A nanobody against an Immunity protein 30 domain, variant by variant

Target, Immunity protein 30 domain-containing protein from Neisseriaceae: MKRKLVDILSNGDLSDMDKNNLILDLAEVQDSDLYMGILKYLDDKQFIKYHNIFIYALTFYPPEPLFDRAIKWIVNANFDIAHNAFNILNNIKEIDGDQVDNAFEYLTTSLHQKHEDWRSELIEETLNMFD

Starting nanobody, numbered sequentially along the chain: QVQLQESGGGLVQAGGSLRLSCAASGRTSDLGTVGWFRQAPGKEREFVATVLLRNDILVYADFVKGRFTLSRDNAKNMVYLQMNSLKPEDTAVYYCGARGASSGDRNFDSADYWGQGTQVTVSS

Here is the predicted structure of the unmutated complex.
Amino acid sequence: MKRKLVDILSNGDLSDMDKNNLILDLAEVQDSDLYMGILKYLDDKQFIKYHNIFIYALTFYPPEPLFDRAIKWIVNANFDIAHNAFNILNNIKEIDGDQVDNAFEYLTTSLHQKHEDWRSELIEETLNMFD
Amino acid sequence: QVQLQESGGGLVQAGGSLRLSCAASGRTSDLGTVGWFRQAPGKEREFVATVLLRNDILVYADFVKGRFTLSRDNAKNMVYLQMNSLKPEDTAVYYCGARGASSGDRNFDSADYWGQGTQVTVSS
């Protein structure tokens, strides 16, 4: 059970600043319960108020396990999440060739679909990472 | 143009290690990737590992499974492949391959420039 994140967020005695600081303290030590909790709730609209701190906290963790999710966020998530996903991708040091091939095909196919200009530009910029 | 020269191949017992080196010279600033490929007897050349020079991302074929490590020394224009836990099925000619940054081809099984290859033989 990913209790640490929910315990922080539901604590009525904590200001938003206090909640953010506790989340970052846990992220700095790469706490695994925080990580799993963030992944569980990042796409939950109930927690949209906290998405910025969630994504920033994820940057303290190894980015490689987030590769496939970040690629999907580039194509499917809102503006803020998609751009933070791009930032996560910028920190990747190692990936499997199969993951890159799959991501390239997915991103290239997605460009055939109609998107807002900012998303098409972001998808193209992401493809350039693999050039 | 770009010239690539491999070294470090040889004969090694199963379970052993080798370190391959690729020296790059010429117009290396135009490169997008530098990496390693291999070709076993009777088989097609296959991708092993490469580095994306724009952002230093390392890309590995699935079969290496952490046994091979790619690294580079930018000051010396060298790319290294450390091969550990070698198996007889790793026996192949290993080629350094590089692709130009402007090629537009992100297919990891291709390269624009090739070295002459270095033989790696793993005995049981």

The structures and the effects described here are all computed, the effects by comparing a structure prediction model's interface scores, and none has been measured.

1. The first variant, R99H/R106K/F108I, is expected to be a much weaker binder than the starting design, which remains the incumbent. All three edits lie in CDR3. In the incumbent, Arg106 forms a salt bridge with the target's Asp131 and lies against Phe104, while Phe108 rests on Val100; Arg99 has no steady contact. The model gives no reliable placement for the variant. Lysine keeps the positive charge and isoleucine stays hydrophobic, so the contacts don't explain the drop.

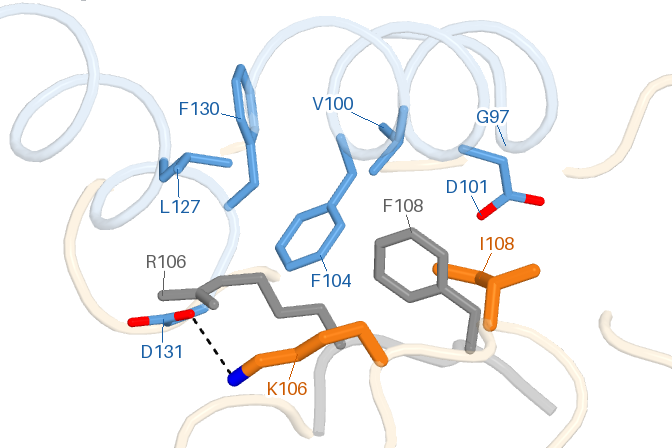
Close-up of R106K and F108I, with old side chains gray, new ones orange and target residues, including Val100, Phe104 and Asp131, blue. Dashes in these pictures mark polar contacts in a single prediction; some don't hold up in repeat predictions, and the text doesn't count them.

2. G104Y/R106W, again in CDR3, is predicted to bind much more weakly, and the incumbent stands. Gly104 only grazes the target's Asp131, whereas Arg106 pairs with it by charge. Tryptophan offers a large aromatic surface but no positive charge, which may be part of the problem. The bulky tyrosine arrives at the same time, so the two effects can't be separated.

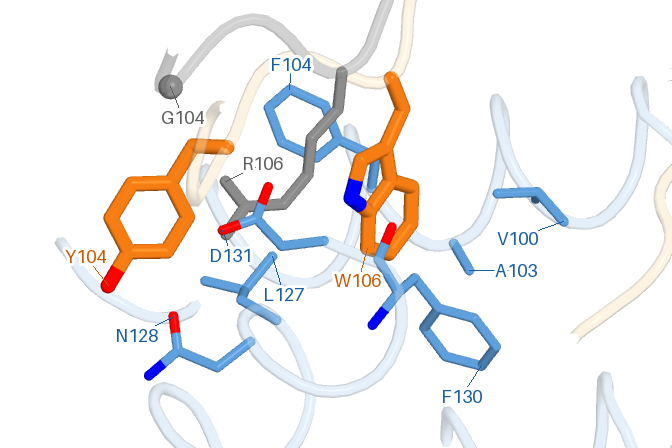
Close-up of R106W and G104Y near the target's Phe104, Phe130 and Asp131.

3. L52F/R54L/G104F/R106Q combines two edits in CDR2 with two in CDR3. The predicted effect is strongly negative, so nothing is carried forward. Leu52 sits against the target's Phe130, and Arg54 has slight contact with Asn128 and Asp131. The variant removes two positive charges, at 54 and 106, from the neighborhood of Asp131. Neutral glutamine can't replace the salt bridge, a likely but unisolated cost.

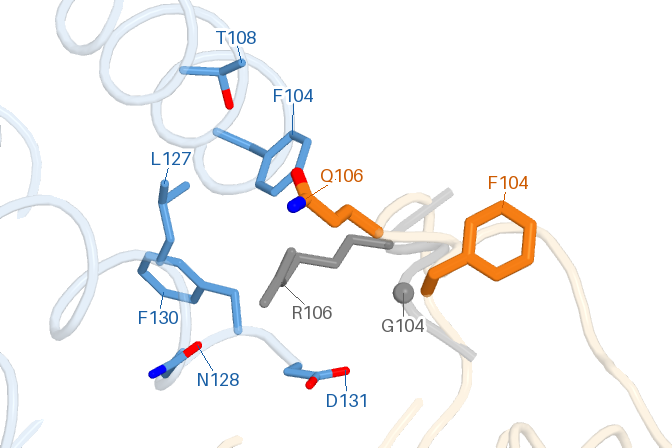
R106Q and G104F, laid onto the earlier design's pose, near the target's Phe104, Phe130 and Asp131.

4. G32D/A101V is a much poorer predicted binder, leaving the incumbent in place. Gly32 in CDR1 and Ala101 in CDR3 each make only marginal contact with the target's Asp131. Asp32 would put a negative charge near one already there, so repulsion is a plausible reason. The added bulk of Val101 could also matter, and no dependable pose is available to decide.

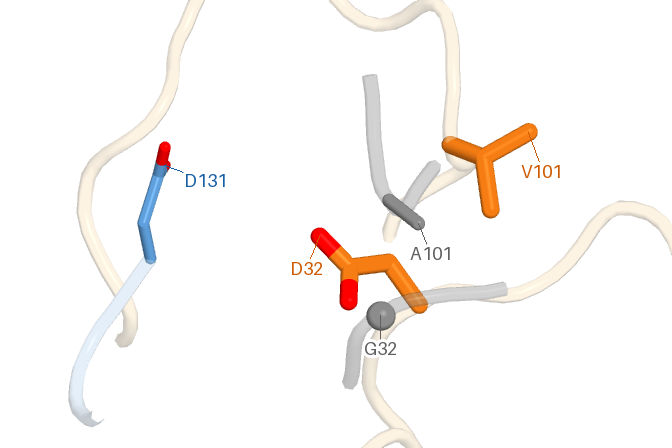
Close-up of G32D and A101V beside the target's Asp131.

5. L52F/L58K/G104P/R106I is predicted to weaken binding, though less drastically than a collapse, and it is set aside. In CDR2, Leu58 pairs backbone to backbone with the target's Lys93 and Ile95, and its side chain touches Glu94. In CDR3, isoleucine at 106 gives up the charge that Arg106 presents to Asp131, probably a loss. With four edits and no trustworthy pose, the shares of the others stay unknown.

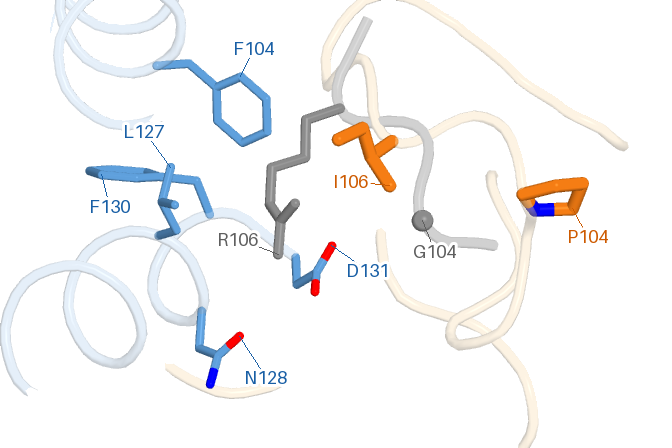
Close-up of R106I and G104P near the target's Phe104, Phe130 and Asp131.

6. With R54S/L58W/G104H/R106M, the model expects a much weaker binder, and the incumbent is kept. Serine at 54 and methionine at 106 both remove a positive charge near the target's Asp131. Methionine could still offer a hydrophobic surface to Phe104, but not a salt bridge. That loss fits the result, although Trp58 and His104 changed too.

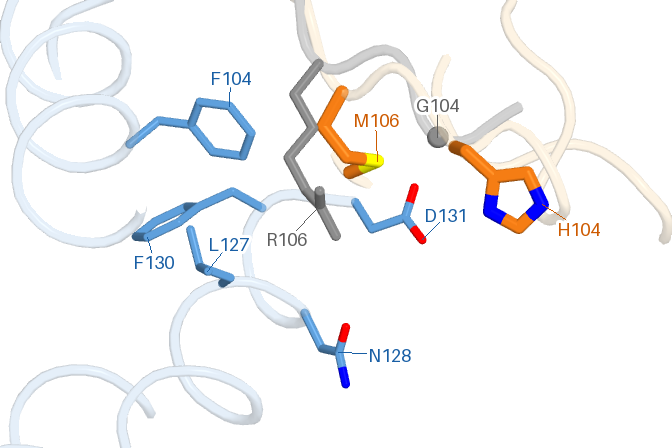
R106M and G104H, laid onto the earlier design's pose, near the target's Phe104, Phe130 and Asp131.

7. G104K/R106I is predicted to bind far more weakly, so the incumbent is unchanged. The pair removes the positive charge at 106 and introduces one at 104, two residues away in CDR3. Both positions lie near the target's Asp131, but the exchange evidently isn't equivalent in the model. Perhaps Lys104 can't take over Arg106's role; without a credible pose, that remains a guess.

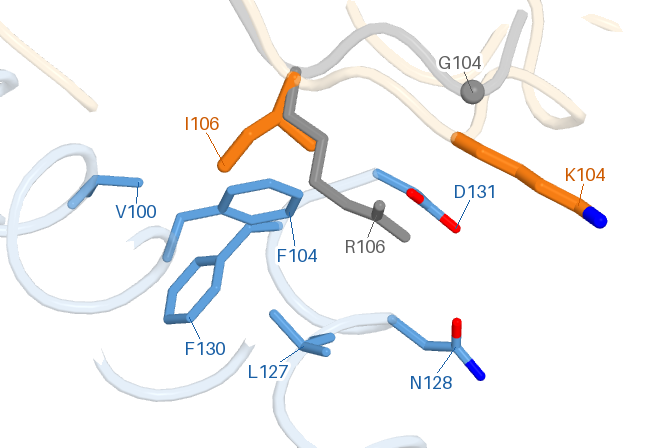
Close-up of R106I and G104K near the target's Val100, Phe104 and Asp131.

8. R54S/N55D/L58M/V59I, entirely in CDR2, is a much poorer predicted binder and is not adopted. The side chain of Asn55 hydrogen-bonds to the backbone of the target's Met129, and Val59 rests on Val100. Methionine and isoleucine preserve hydrophobic character. The charge changes look riskier: Arg54 loses its positive charge and Asp55 adds a negative one, not far from Asp131. The variant doesn't isolate either.

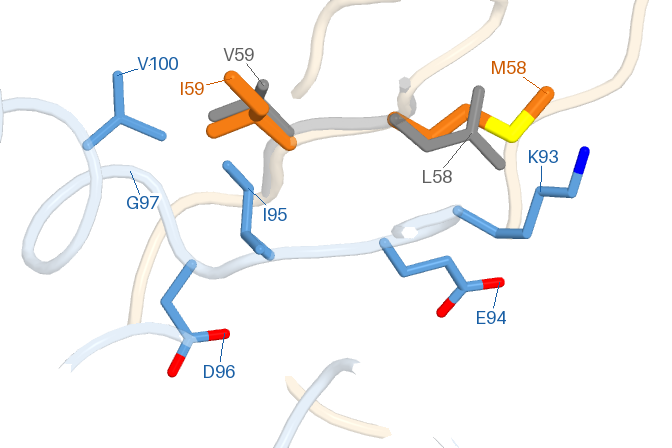
L58M and V59I, laid onto the earlier design's pose, near the target's Glu94, Ile95 and Val100.

9. L52F/N107S is expected to be a stronger binder than the starting design and becomes the new incumbent. In CDR2, Phe52 keeps the contact with the target's Phe130, now aromatic against aromatic, which may suit this patch better. Ser107 in CDR3, like Asn107, has no steady contact. Elsewhere, Arg54 gains a salt bridge with Asp131, Arg99's side chain hydrogen-bonds to that residue's backbone, and Phe108 reaches Gly97. Asp62 no longer sits close to the like-charged Asp96.

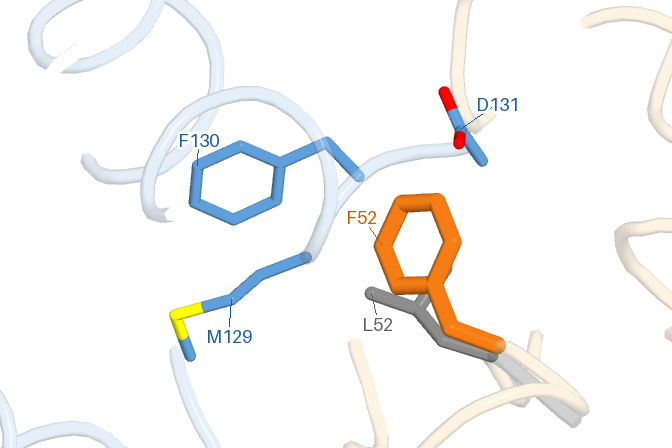
Close-up of L52F near the target's Met129, Phe130 and Asp131.

10. Tested on this new incumbent, G32L/F52Y/N55T/F108G is predicted to weaken binding severely, and the incumbent holds. Tyr52 remains aromatic and Thr55 remains polar. F108G is more drastic: in CDR3, Phe108 lies against the target's Gly97, Val100 and Asp101, and glycine has no side chain to fill that space. This is a reasonable suspect, but Leu32 and the two CDR2 edits may contribute.

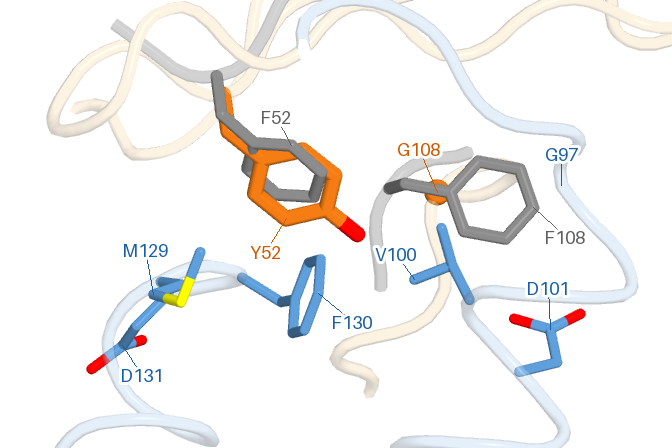
Close-up of F52Y and F108G near the target's Val100, Asp101 and Phe130.

11. For L58Y/R106K/F108V the predicted effect is positive, and all three edits are carried forward. Tyr58 keeps the backbone pairing with the target's Lys93 and Ile95 but gives up the contact with Glu94. Lys106 preserves both the salt bridge with Asp131 and the contact with Phe104. Val108 still covers Gly97 and Val100, and its backbone now hydrogen-bonds to Asp101. Phe52 also reaches Val100, and Val59 reaches Ile95. These gains seem to outweigh the loss of Arg99's hydrogen bond and the return of Asp62 to Asp96's side.

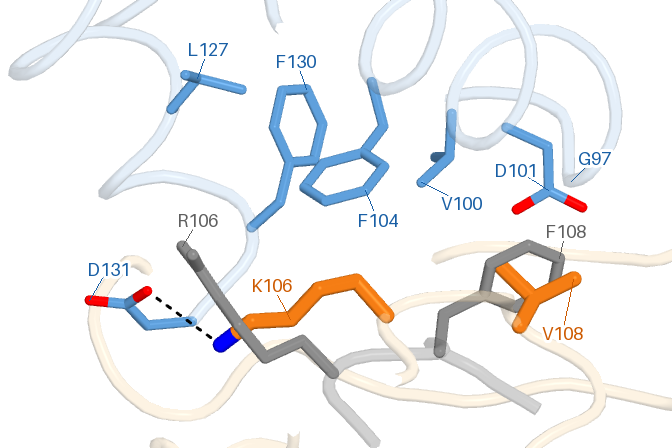
Close-up of R106K and F108V near the target's Val100, Asp101, Phe104 and Asp131.

12. Y58L/A101Y/K106I is predicted to bind much more weakly than the incumbent, which is retained. Leucine restores the starting residue at 58. At 106, isoleucine replaces a lysine that bridges to the target's Asp131, and an uncharged side chain can't do that. Tyr101 also puts a large ring where Ala101 sat against Asp131. Loss of the charge is the simpler inference, but the pose is too uncertain to confirm it.

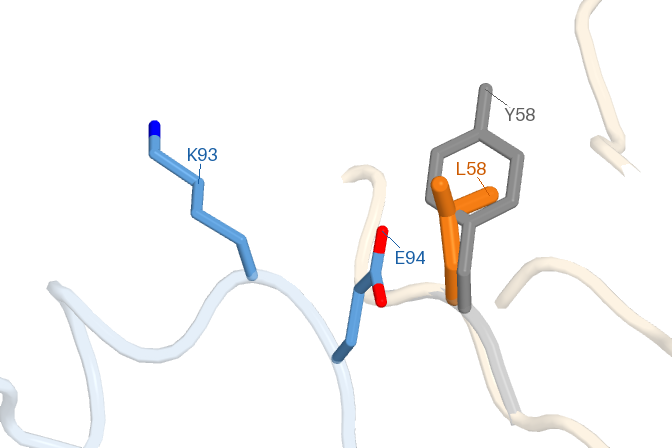
Close-up of Y58L beside the target's Lys93 and Glu94.

13. N55S/G100A/A101H/D109S is a better predicted binder and takes over as the incumbent. In CDR2, Asn55 had come to only skim the target's Met129; Ser55 lies against it and its side chain hydrogen-bonds to its backbone. A small polar residue appears to fit here. The other edits are in CDR3: Ala100 and Ser109 have no steady contact, and His101 touches Asp131 less than Ala101 did. Nearby, Ser107 gains a hydrogen bond with Asp101, and Val108 settles against the same residue.

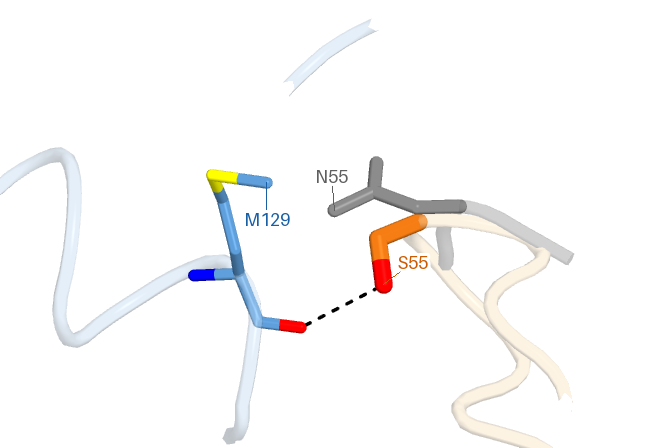
Close-up of N55S beside the target's Met129.

14. Y58L/R99I/H101R is expected to be a much weaker binder, so the incumbent survives. Leu58 keeps the backbone pairing and even regains contact with the target's Glu94, while Arg101 touches Asp131 as lightly as His101. The clearer loss is at 99 in CDR3, where arginine's side chain hydrogen-bonds to the backbone of Phe130 and Asp131. Isoleucine's side chain can't form such bonds, which probably hurts. Val108 also loses its packing against Asp101.

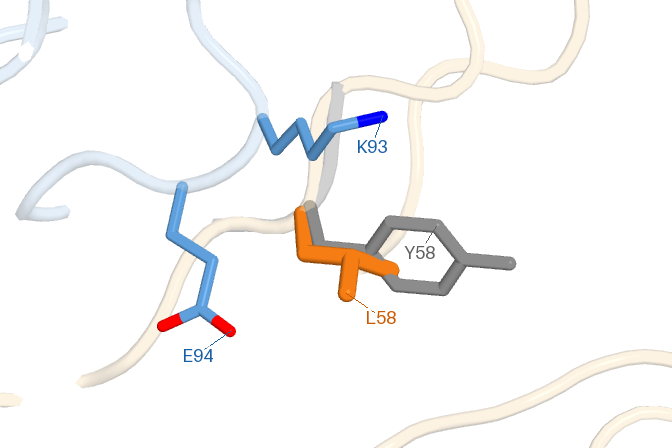
Close-up of Y58L beside the target's Lys93 and Glu94.

15. R54K/S55G/D56K/Y58V, all in CDR2, is a far poorer predicted binder and is dropped. Asp56 makes a salt bridge with the target's Lys93; Lys56 sets like charge against like, a probable penalty. Gly55 also loses Ser55's hydrogen bond to Met129. Val58 keeps the backbone pairing, Lys54 finds contact with Asn128, and Ile57 reaches Phe130, but these don't rescue the variant.

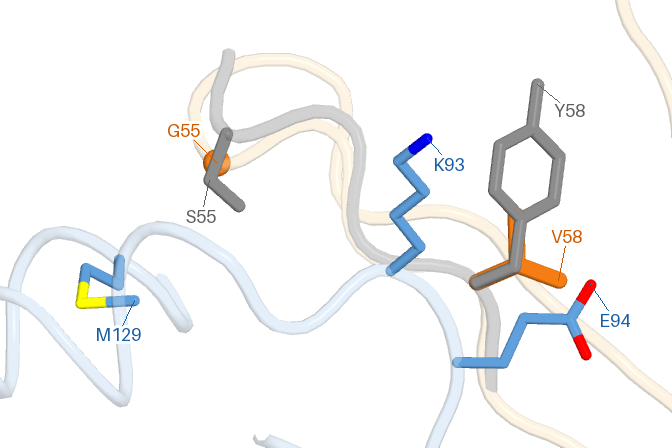
Close-up of Y58V and S55G near the target's Lys93, Glu94 and Met129.

16. F52G/S55F, also in CDR2, is predicted to weaken binding greatly, and the incumbent is kept. Phe52 covers the target's Val100 and Phe130, while Gly52 merely brushes Phe130 and Asp131. Phe55 touches Asn90 and Met129 but can't make serine's side-chain hydrogen bond. Leu53 and Arg54 gain backbone pairing with Asp131, yet Arg99's bond to Phe130 and Ser107's to Asp101 disappear. Moving the aromatic ring from 52 to 55 seems a poor exchange.

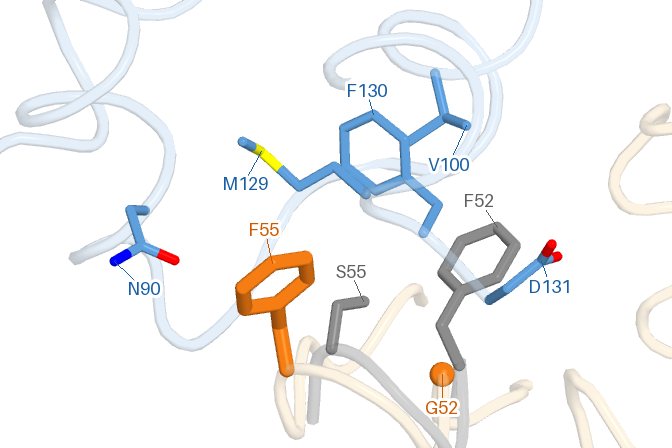
Close-up of S55F and F52G near the target's Val100, Met129 and Phe130.

The overall best is the variant from paragraph 13, predicted to bind much more tightly than the starting design, with moderate confidence in its modelled interface: QVQLQESGGGLVQAGGSLRLSCAASGRTSDLGTVGWFRQAPGKEREFVATVFLRSDIYVYADFVKGRFTLSRDNAKNMVYLQMNSLKPEDTAVYYCGARAHSSGDKSVSSADYWGQGTQVTVSS

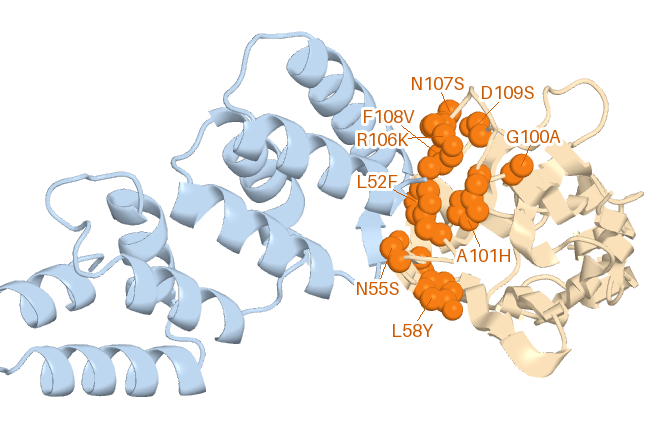
The whole final complex, target pale blue and binder pale orange, with side chains that differ from the start as orange spheres.

What this target wants from a binder

The predictions favor a positive charge at 106, facing the target's Asp131 beside Phe104. Both arginine and lysine serve, and every variant with an uncharged residue there fares worse, though always alongside other edits. Arg99 is also worth keeping for its hydrogen bonds to the backbone near the end of the target chain.

At 52, phenylalanine suits the hydrophobic patch of Phe130 and Val100. At 108, the favored designs carry phenylalanine or valine over Gly97 and Val100, while glycine appears only in a failed group. At 55, a small polar serine reaches Met129's backbone; glycine and phenylalanine lose that bond. Asp56 is best left to face Lys93.

Position 58 contributes mainly through backbone pairing, which tyrosine, leucine and valine all maintain, so its ideal side chain is unsettled. Tyr60, never edited, pairs similarly with Ile95 and Gly97. Gly104 is unresolved too, because each replacement coincides with the loss of charge at 106.

The predictions advise against new negative charge near Asp131, positive charge facing Lys93, and trading the ring at 52 for glycine. Asp62, close to the like-charged Asp96, is an untested place to look next.